# Reshaping a nanobody against an MmcQ/YjbR protein

The target is an MmcQ/YjbR family DNA-binding protein from Devosia sp. Its binding site is mostly helical, mixing hydrophobic side chains with charged ones.

Target sequence: MSSEPEIDRMLRLCAERGLPAVTIGTSYGRPALKVGPRSFAAVRNPGEMVLHCPLEHKELLMEMAPQLYWQTEHFRGWPGLLVRLDAISDEELGLRLEDAWRFRASRRLQRSFAERRPA

Starting nanobody: QVQLAESGGGLVQAGGSLRLSCAASGRTDSLNIMGWFRQAPGKERDFVAGIIVNGVITYYADSVKGRFTITRDNYKNTLYLQMDSLKPEDTAVYYCKGLDSGYSPDDYRLVWGQGTLVTVSS

Computed backbone of the complex, before any changes:
Amino acid sequence: MSSEPEIDRMLRLCAERGLPAVTIGTSYGRPALKVGPRSFAAVRNPGEMVLHCPLEHKELLMEMAPQLYWQTEHFRGWPGLLVRLDAISDEELGLRLEDAWRFRASRRLQRSFAERRPA
Amino acid sequence: QVQLAESGGGLVQAGGSLRLSCAASGRTDSLNIMGWFRQAPGKERDFVAGIIVNGVITYYADSVKGRFTITRDNYKNTLYLQMDSLKPEDTAVYYCKGLDSGYSPDDYRLVWGQGTLVTVSS
Repeated sequence: MSSEPEIDRMLRLCAERGLPAVTIGTSYGRPALKVGPRSFAAVRNPGEMVLHCPLEHKELLMEMAPQLYWQTEHFRGWPGLLVRLDAISDEELGLRLEDAWRFRASRRLQRSFAERRPA
Repeated sequence: QVQLAESGGGLVQAGGSLRLSCAASGRTDSLNIMGWFRQAPGKERDFVAGIIVNGVITYYADSVKGRFTITRDNYKNTLYLQMDSLKPEDTAVYYCKGLDSGYSPDDYRLVWGQGTLVTVSS
């Protein structure tokens, strides 16, 4: 079994998707991915990631795949949810990280990234 | 903005099949997640099946696994639900729902259809 640190897995997936301006920092004392000054994902506990996510988006994810996406009462009404890192595939995790990056990135950065994507 | 329109509902005998369609119109290139939900008389709306990223990842409620198949035709911007081995318990109004995840937080919106009735007779 690979011992790749969870934050490094997350960063690798962002790099594979070409997400610009992603760095590692901290959020509430935990390893986090940042886009500019804002975090968009963080390791909470072993196997658990906090993911920034619009409220309507997170509710749909939790309805569709409660085994992967969940929240505690503390998260209710906050634009973010929990993700089970040891259950989610790299393909799905990469998609979620891009969504969170887009949610937190500046409009300028989002626009420049969109111009590079296929039509 | 995106609009969704369901079709394909009707009356069918138990054991039969139906295919539901959900046509998306408007600005559809930002629909990343779509799904089917249903509401039986006197019950809350339940999740049926979902699809992420042009069919790469799909999810099914336990009650429909192996009987229902969700697909999306990207050329037609149409979501399908193939329903086989139908049971009277599948009787419900079926709704299509989509998440428009745009380029910014201001563009993230849930969109819904008006529903299509499926009645499964014993």

Every structure and outcome here is computed, and nothing has been measured. Numbering runs sequentially along each chain, without an antibody scheme.

At the start, the binder's framework and its three binding loops, CDR1 to CDR3, cover target H57, L60 and M64, while binder K97 forms a salt bridge with target E63. Each design makes replacements in the best binder so far.

## Y103Q+L110Y

In CDR3, Y103 grazes target Q110, while L110 rests against target E56 and hydrogen-bonds to it through the backbone. Does Y103Q+L110Y impair binding? Yes, predicted binding is impaired.

Y110 hydrogen-bonds to the backbone of target E56 and L60, and Q103 has no lasting contact. These contacts don't explain the decline.

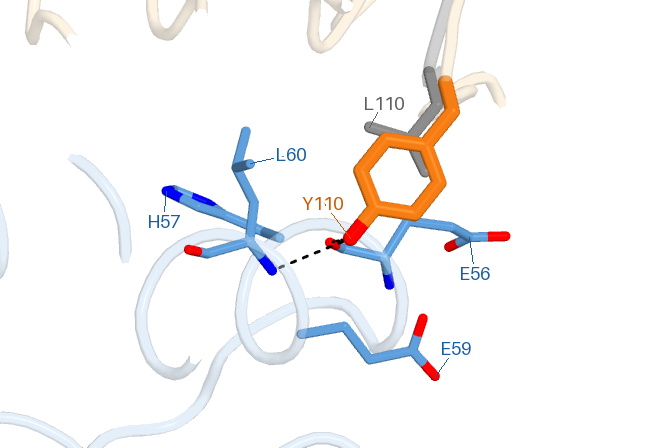
L110Y, with the old side chain gray, the new one orange, and target E56, H57, E59 and L60 blue. These views use one predicted model apiece and draw its polar contacts as dashes; the discussion ignores those that don't recur across predictions.

## Y108I

CDR3's Y108 lies against target P54 and H57. Is Y108I harmful or helpful? Neither, the prediction suggests.

Isoleucine keeps only the P54 contact, so the ring's reach to H57 seems dispensable.

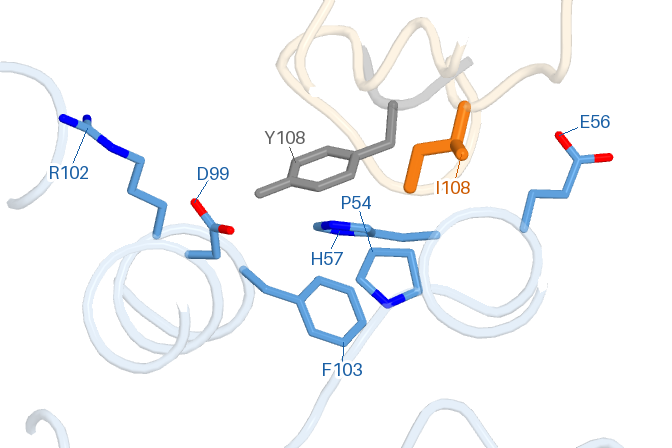
Y108I beside target P54, H57 and F103.

## V56G+L110K

V56 in CDR2 brushes target E91, and binder L110 holds target E56. Does V56G+L110K enhance binding? No, it reduces predicted binding.

Lysine still touches E56 but loses the backbone hydrogen bond, and binder P105 leaves target F103. Glycine makes no stable contact and may loosen its loop, so either replacement could be responsible.

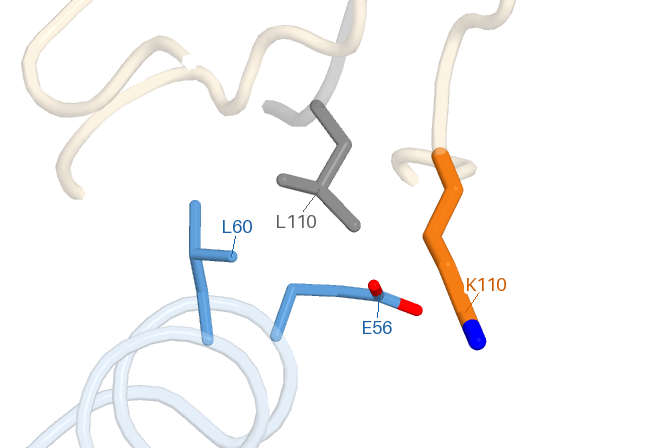
L110K with target E56 and L60.

## S101N+Y108E

In CDR3, S101 has no consistent partner, while Y108 meets target P54 and H57. Does S101N+Y108E impair binding? Yes, binding is expected to suffer.

N101 skims target R102, and E108 keeps only P54. Isoleucine lost H57 without penalty, so the trouble may be a negative charge near target D99, though N101 could contribute.

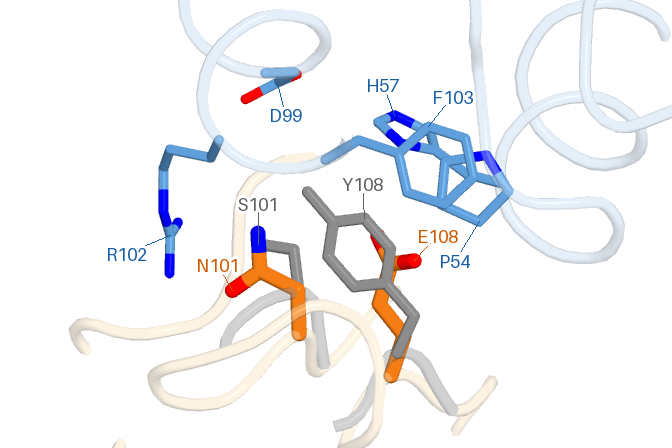
S101N+Y108E near target P54, D99 and R102.

## I57Y

CDR2's I57 sits against target E92. Is I57Y harmful or helpful? Harmful, according to the prediction.

Tyrosine hydrogen-bonds to the backbone of target A87, and the binder shifts. New contacts form, but binder Y59 loses its hydrogen bond to target E92, and binder P105 leaves target F103. The ring is probably too bulky for the original arrangement.

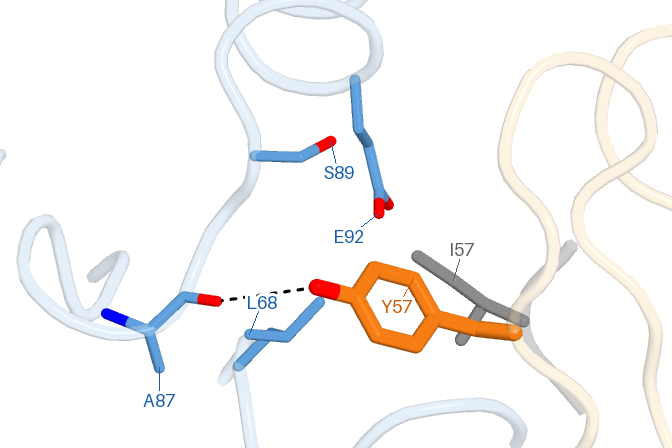
I57Y near target A87 and E92, with the old binder overlaid on the new pose.

## L110Q

Binder L110 meets target E56 through both packing and a backbone hydrogen bond. Does L110Q enhance binding? No, predicted binding is essentially unaltered, and the starting design stays.

Glutamine only grazes E56, but binder Y59 and L99 settle against target E92 and L60 respectively, perhaps compensating.

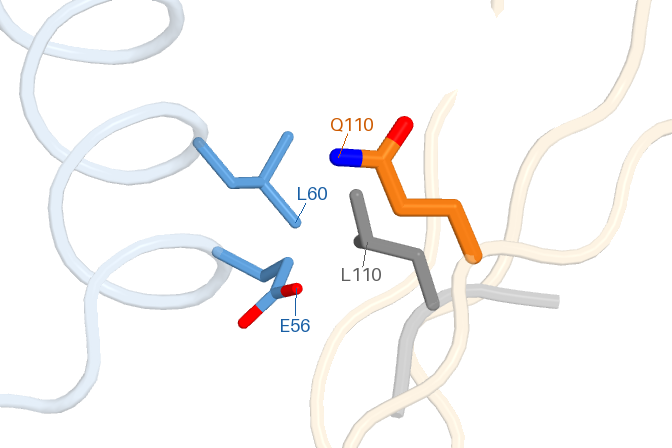
L110Q beside target E56 and L60.

## I33S+Y103T

I33 in CDR1 presses against target H57, L60 and M64, while binder Y103 brushes target Q110. Does I33S+Y103T impair binding? No, it improves predicted binding, and this becomes the best design so far.

Serine only skims L60 and M64, and threonine has no lasting contact. A smaller residue at 33 may relieve crowding, but the two replacements' effects can't be separated.

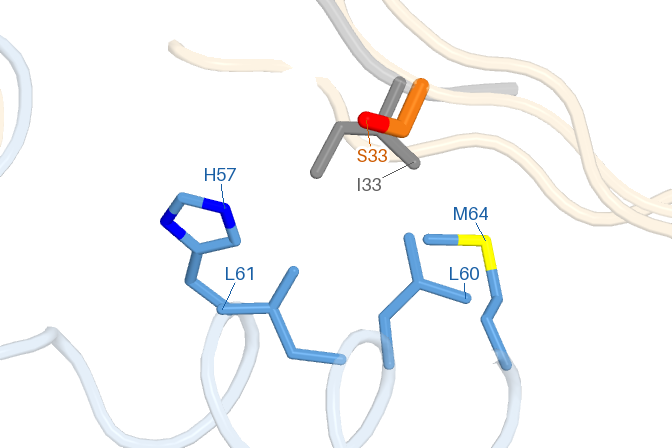
I33S facing target H57, L60, L61 and M64.

## I57L+D106N

Binder I57 touches target E92, while CDR3's D106 has no regular partner. Is I57L+D106N harmful or helpful? It is predicted to be harmful.

Leucine contacts target E92 and L95, and asparagine reaches target F103. The added contacts leave the setback unexplained.

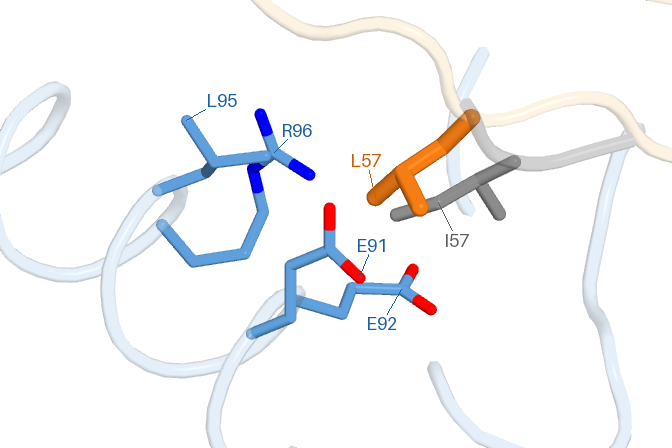
I57L with target E91, E92, L95 and R96.

## I52E+Y108K

CDR2's I52 rests on target M64, and binder Y108 on target P54 and H57. Does I52E+Y108K enhance binding? Yes, it greatly enhances predicted binding, and both replacements carry forward.

E52 forms a salt bridge with target R96 and lies against L95, while binder N54 gains a hydrogen bond to target E91 and binder I57 adds contacts with E91 and L95. The salt bridge plausibly outweighs repulsion from nearby target E92. K108 keeps P54, and its charge may also suit this acidic site.

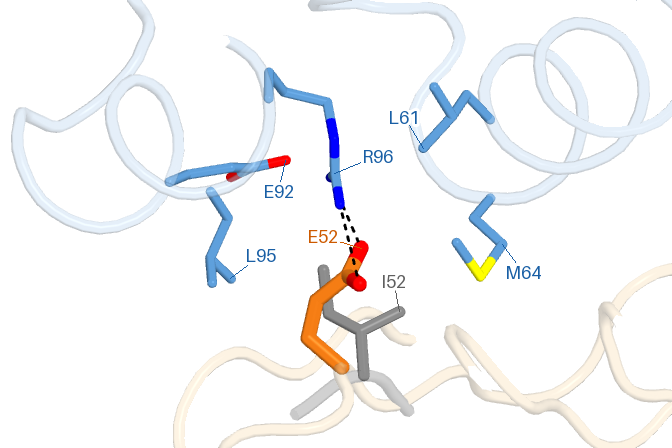
I52E among target M64, E92, L95 and R96.

## L99H

CDR3's L99 leans on target H57. Does L99H impair binding? No, modelled binding improves, making this the best design so far.

Histidine spans target P54, E56 and H57. Binder S33 also gains a hydrogen bond to H57, and binder K108 reaches target F103. A flat, polar ring seems to suit this partly polar patch better than leucine.

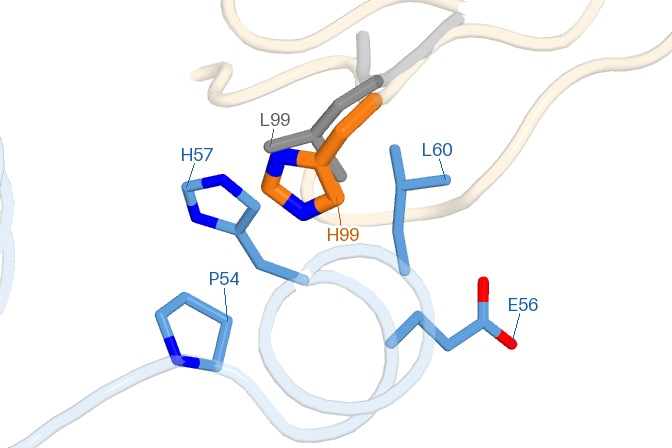
L99H beside target P54, E56, H57 and L60.

## N32I+R109S

CDR1's N32 lightly touches target H57 and D99, and CDR3's R109 grazes target E56. Is N32I+R109S harmful or helpful? Harmful, the prediction indicates.

I32 settles against H57, and S109 makes a backbone hydrogen bond to E56. However, binder H99 loses target P54 and E56, and binder K108 loses P54, probably a poor trade.

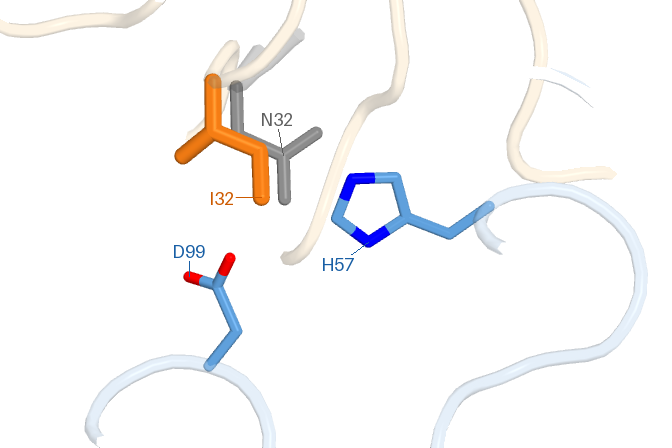
N32I with target H57 and D99.

## S33I+R109Y

Binder S33 hydrogen-bonds to target H57, while R109 just reaches target E56. Does S33I+R109Y enhance binding? No, it sharply reduces predicted binding.

Y109 remains marginal. I33 touches target M64, but its side chain cannot hydrogen-bond, and binder H99 loses target P54 and E56. Restoring bulk at 33 is the likelier cause.

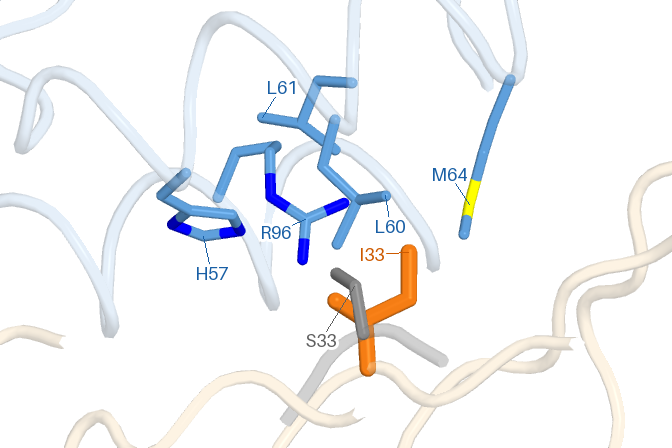
S33I facing target H57, L60 and M64.

## N32I

Binder N32 sits at the fringe of target H57 and D99. Does N32I alone impair binding? Yes, computed binding is impaired.

Isoleucine again contacts H57, and binder H99 again loses target P54 and E56. The harm therefore doesn't require R109S, and may come from disturbing how H99 sits.

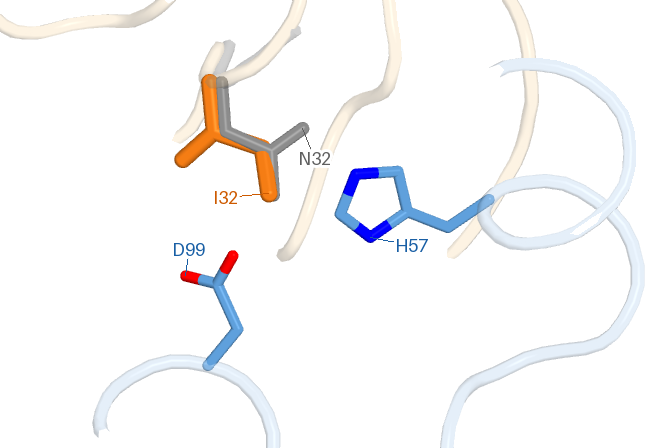
N32I beside target H57 and D99.

## S33H+R109A

Binder S33 has its hydrogen bond to target H57, and R109 its faint contact with target E56. Is S33H+R109A harmful or helpful? Very harmful, by prediction.

The binder can't be placed reliably, so new contacts are unknown. Histidine may be too large for serine's space, although R109A could contribute.

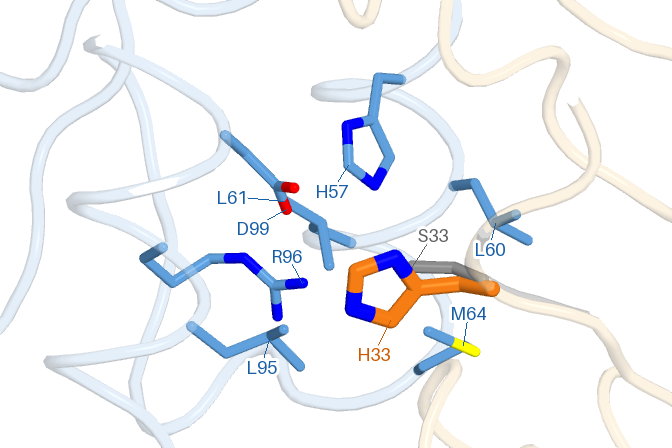
S33H overlaid on the earlier design's pose, with target H57, M64 and R96.

## N32D+K108Y

Binder N32 brushes target H57 and D99, while K108 lies against target P54 and F103. Does N32D+K108Y enhance binding? No, predicted binding falls steeply.

D32 only grazes H57, Y108 finds no stable partner, and binder H99 loses P54. Both replacements make the binder more negative, which may be unfavorable near target D99.

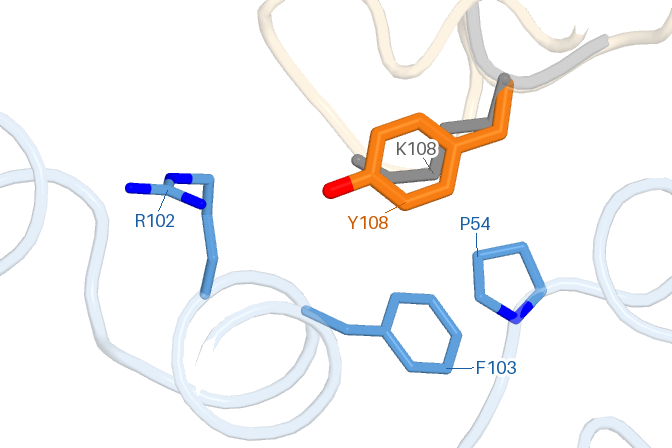
K108Y near target P54, R102 and F103.

## N32W

Binder N32 makes only glancing contact with target H57 and D99. Does N32W impair binding? Yes, predicted binding is badly impaired.

Tryptophan lies against target D99 and R102, but binder H99 loses target E56, and binder K108 loses target P54 and F103. The large ring seems to gain its contacts at CDR3's expense.

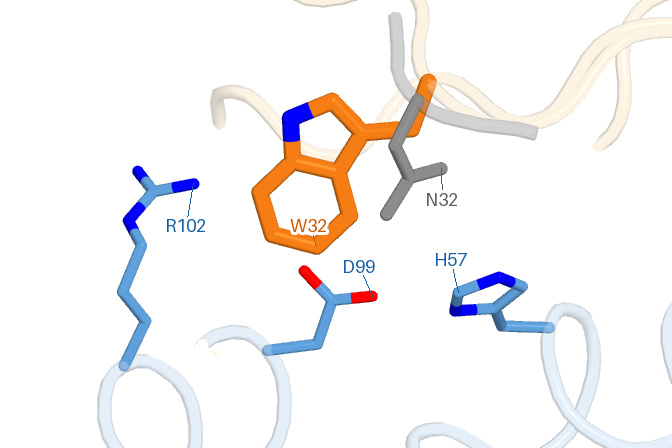
N32W with target H57, D99 and R102.

## N32T+S33I

In CDR1, N32 skims target H57 and D99, and S33 hydrogen-bonds to H57. Is N32T+S33I harmful or helpful? It is predicted to be very harmful.

T32 has no lasting contact, and I33 trades the hydrogen bond for contact with target M64. Despite gains elsewhere, binder K97 loses its salt bridge to target E63, and binder H99 loses target P54 and E56. Changes in CDR1 again appear to unsettle CDR3.

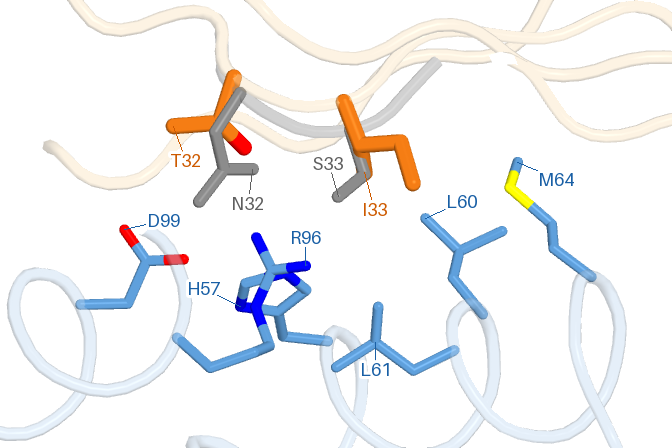
N32T+S33I near target H57, M64 and D99.

## Y59D+L110R

CDR2's Y59 contacts target M64 and A65 and hydrogen-bonds to E92. Binder L110 touches target L60 and keeps its backbone hydrogen bond to E56. Does Y59D+L110R enhance binding? No, it greatly reduces predicted binding.

No trustworthy arrangement emerges. Aspartate removes the ring and could repel target E92, though arginine may share the blame.

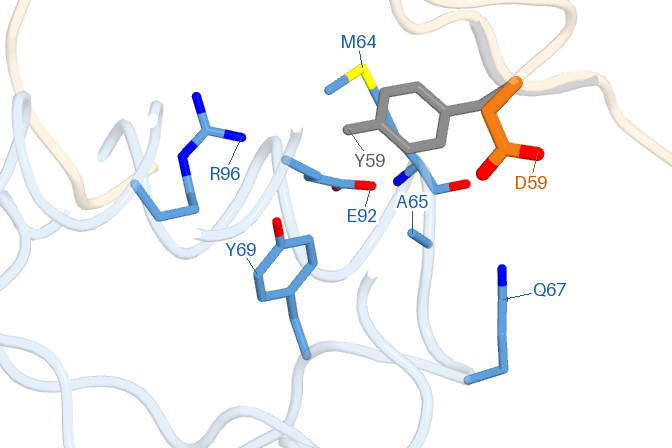
Y59D overlaid on the earlier design's pose, with target M64, A65 and E92.

## What this target wants

The best design overall carries I33S+I52E+L99H+Y103T+Y108K. It has a confidently modelled interface and is predicted to bind far better than the start.

Final sequence: QVQLAESGGGLVQAGGSLRLSCAASGRTDSLNSMGWFRQAPGKERDFVAGIEVNGVITYYADSVKGRFTITRDNYKNTLYLQMDSLKPEDTAVYYCKGHDSGTSPDDKRLVWGQGTLVTVSS

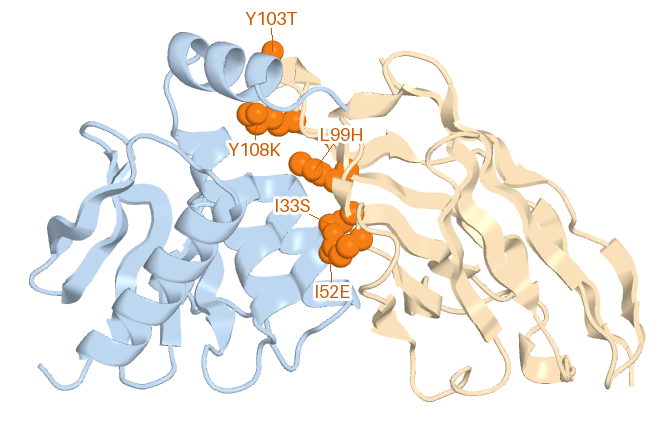
The final complex, with the target pale blue, the binder pale orange and changed side chains as orange spheres.

The predictions favor a hydrophobic center bordered by well-matched polar groups. The binder's aromatic F37, F47 and Y59 cover target L60 and M64, and K97 pairs with target E63, although F37, F47 and K97 are never varied. In CDR2, the favored combination is an acid at 52 facing target R96, isoleucine at 57 along the same helix, and Y59 hydrogen-bonded to target E92.

Around target H57 and P54, the predictions favor asparagine at binder position 32, a small hydrogen-bonding serine at 33, histidine at 99 and lysine at 108. Of the retained replacements, only L99H shows its benefit alone. Position 110 accepts leucine or glutamine.

They argue against bulk at binder positions 32 and 33, tyrosine at 57, and probably acids at 32, 59 and 108. Above all, they disfavor new contacts that pull binder H99 and K108 away from the target.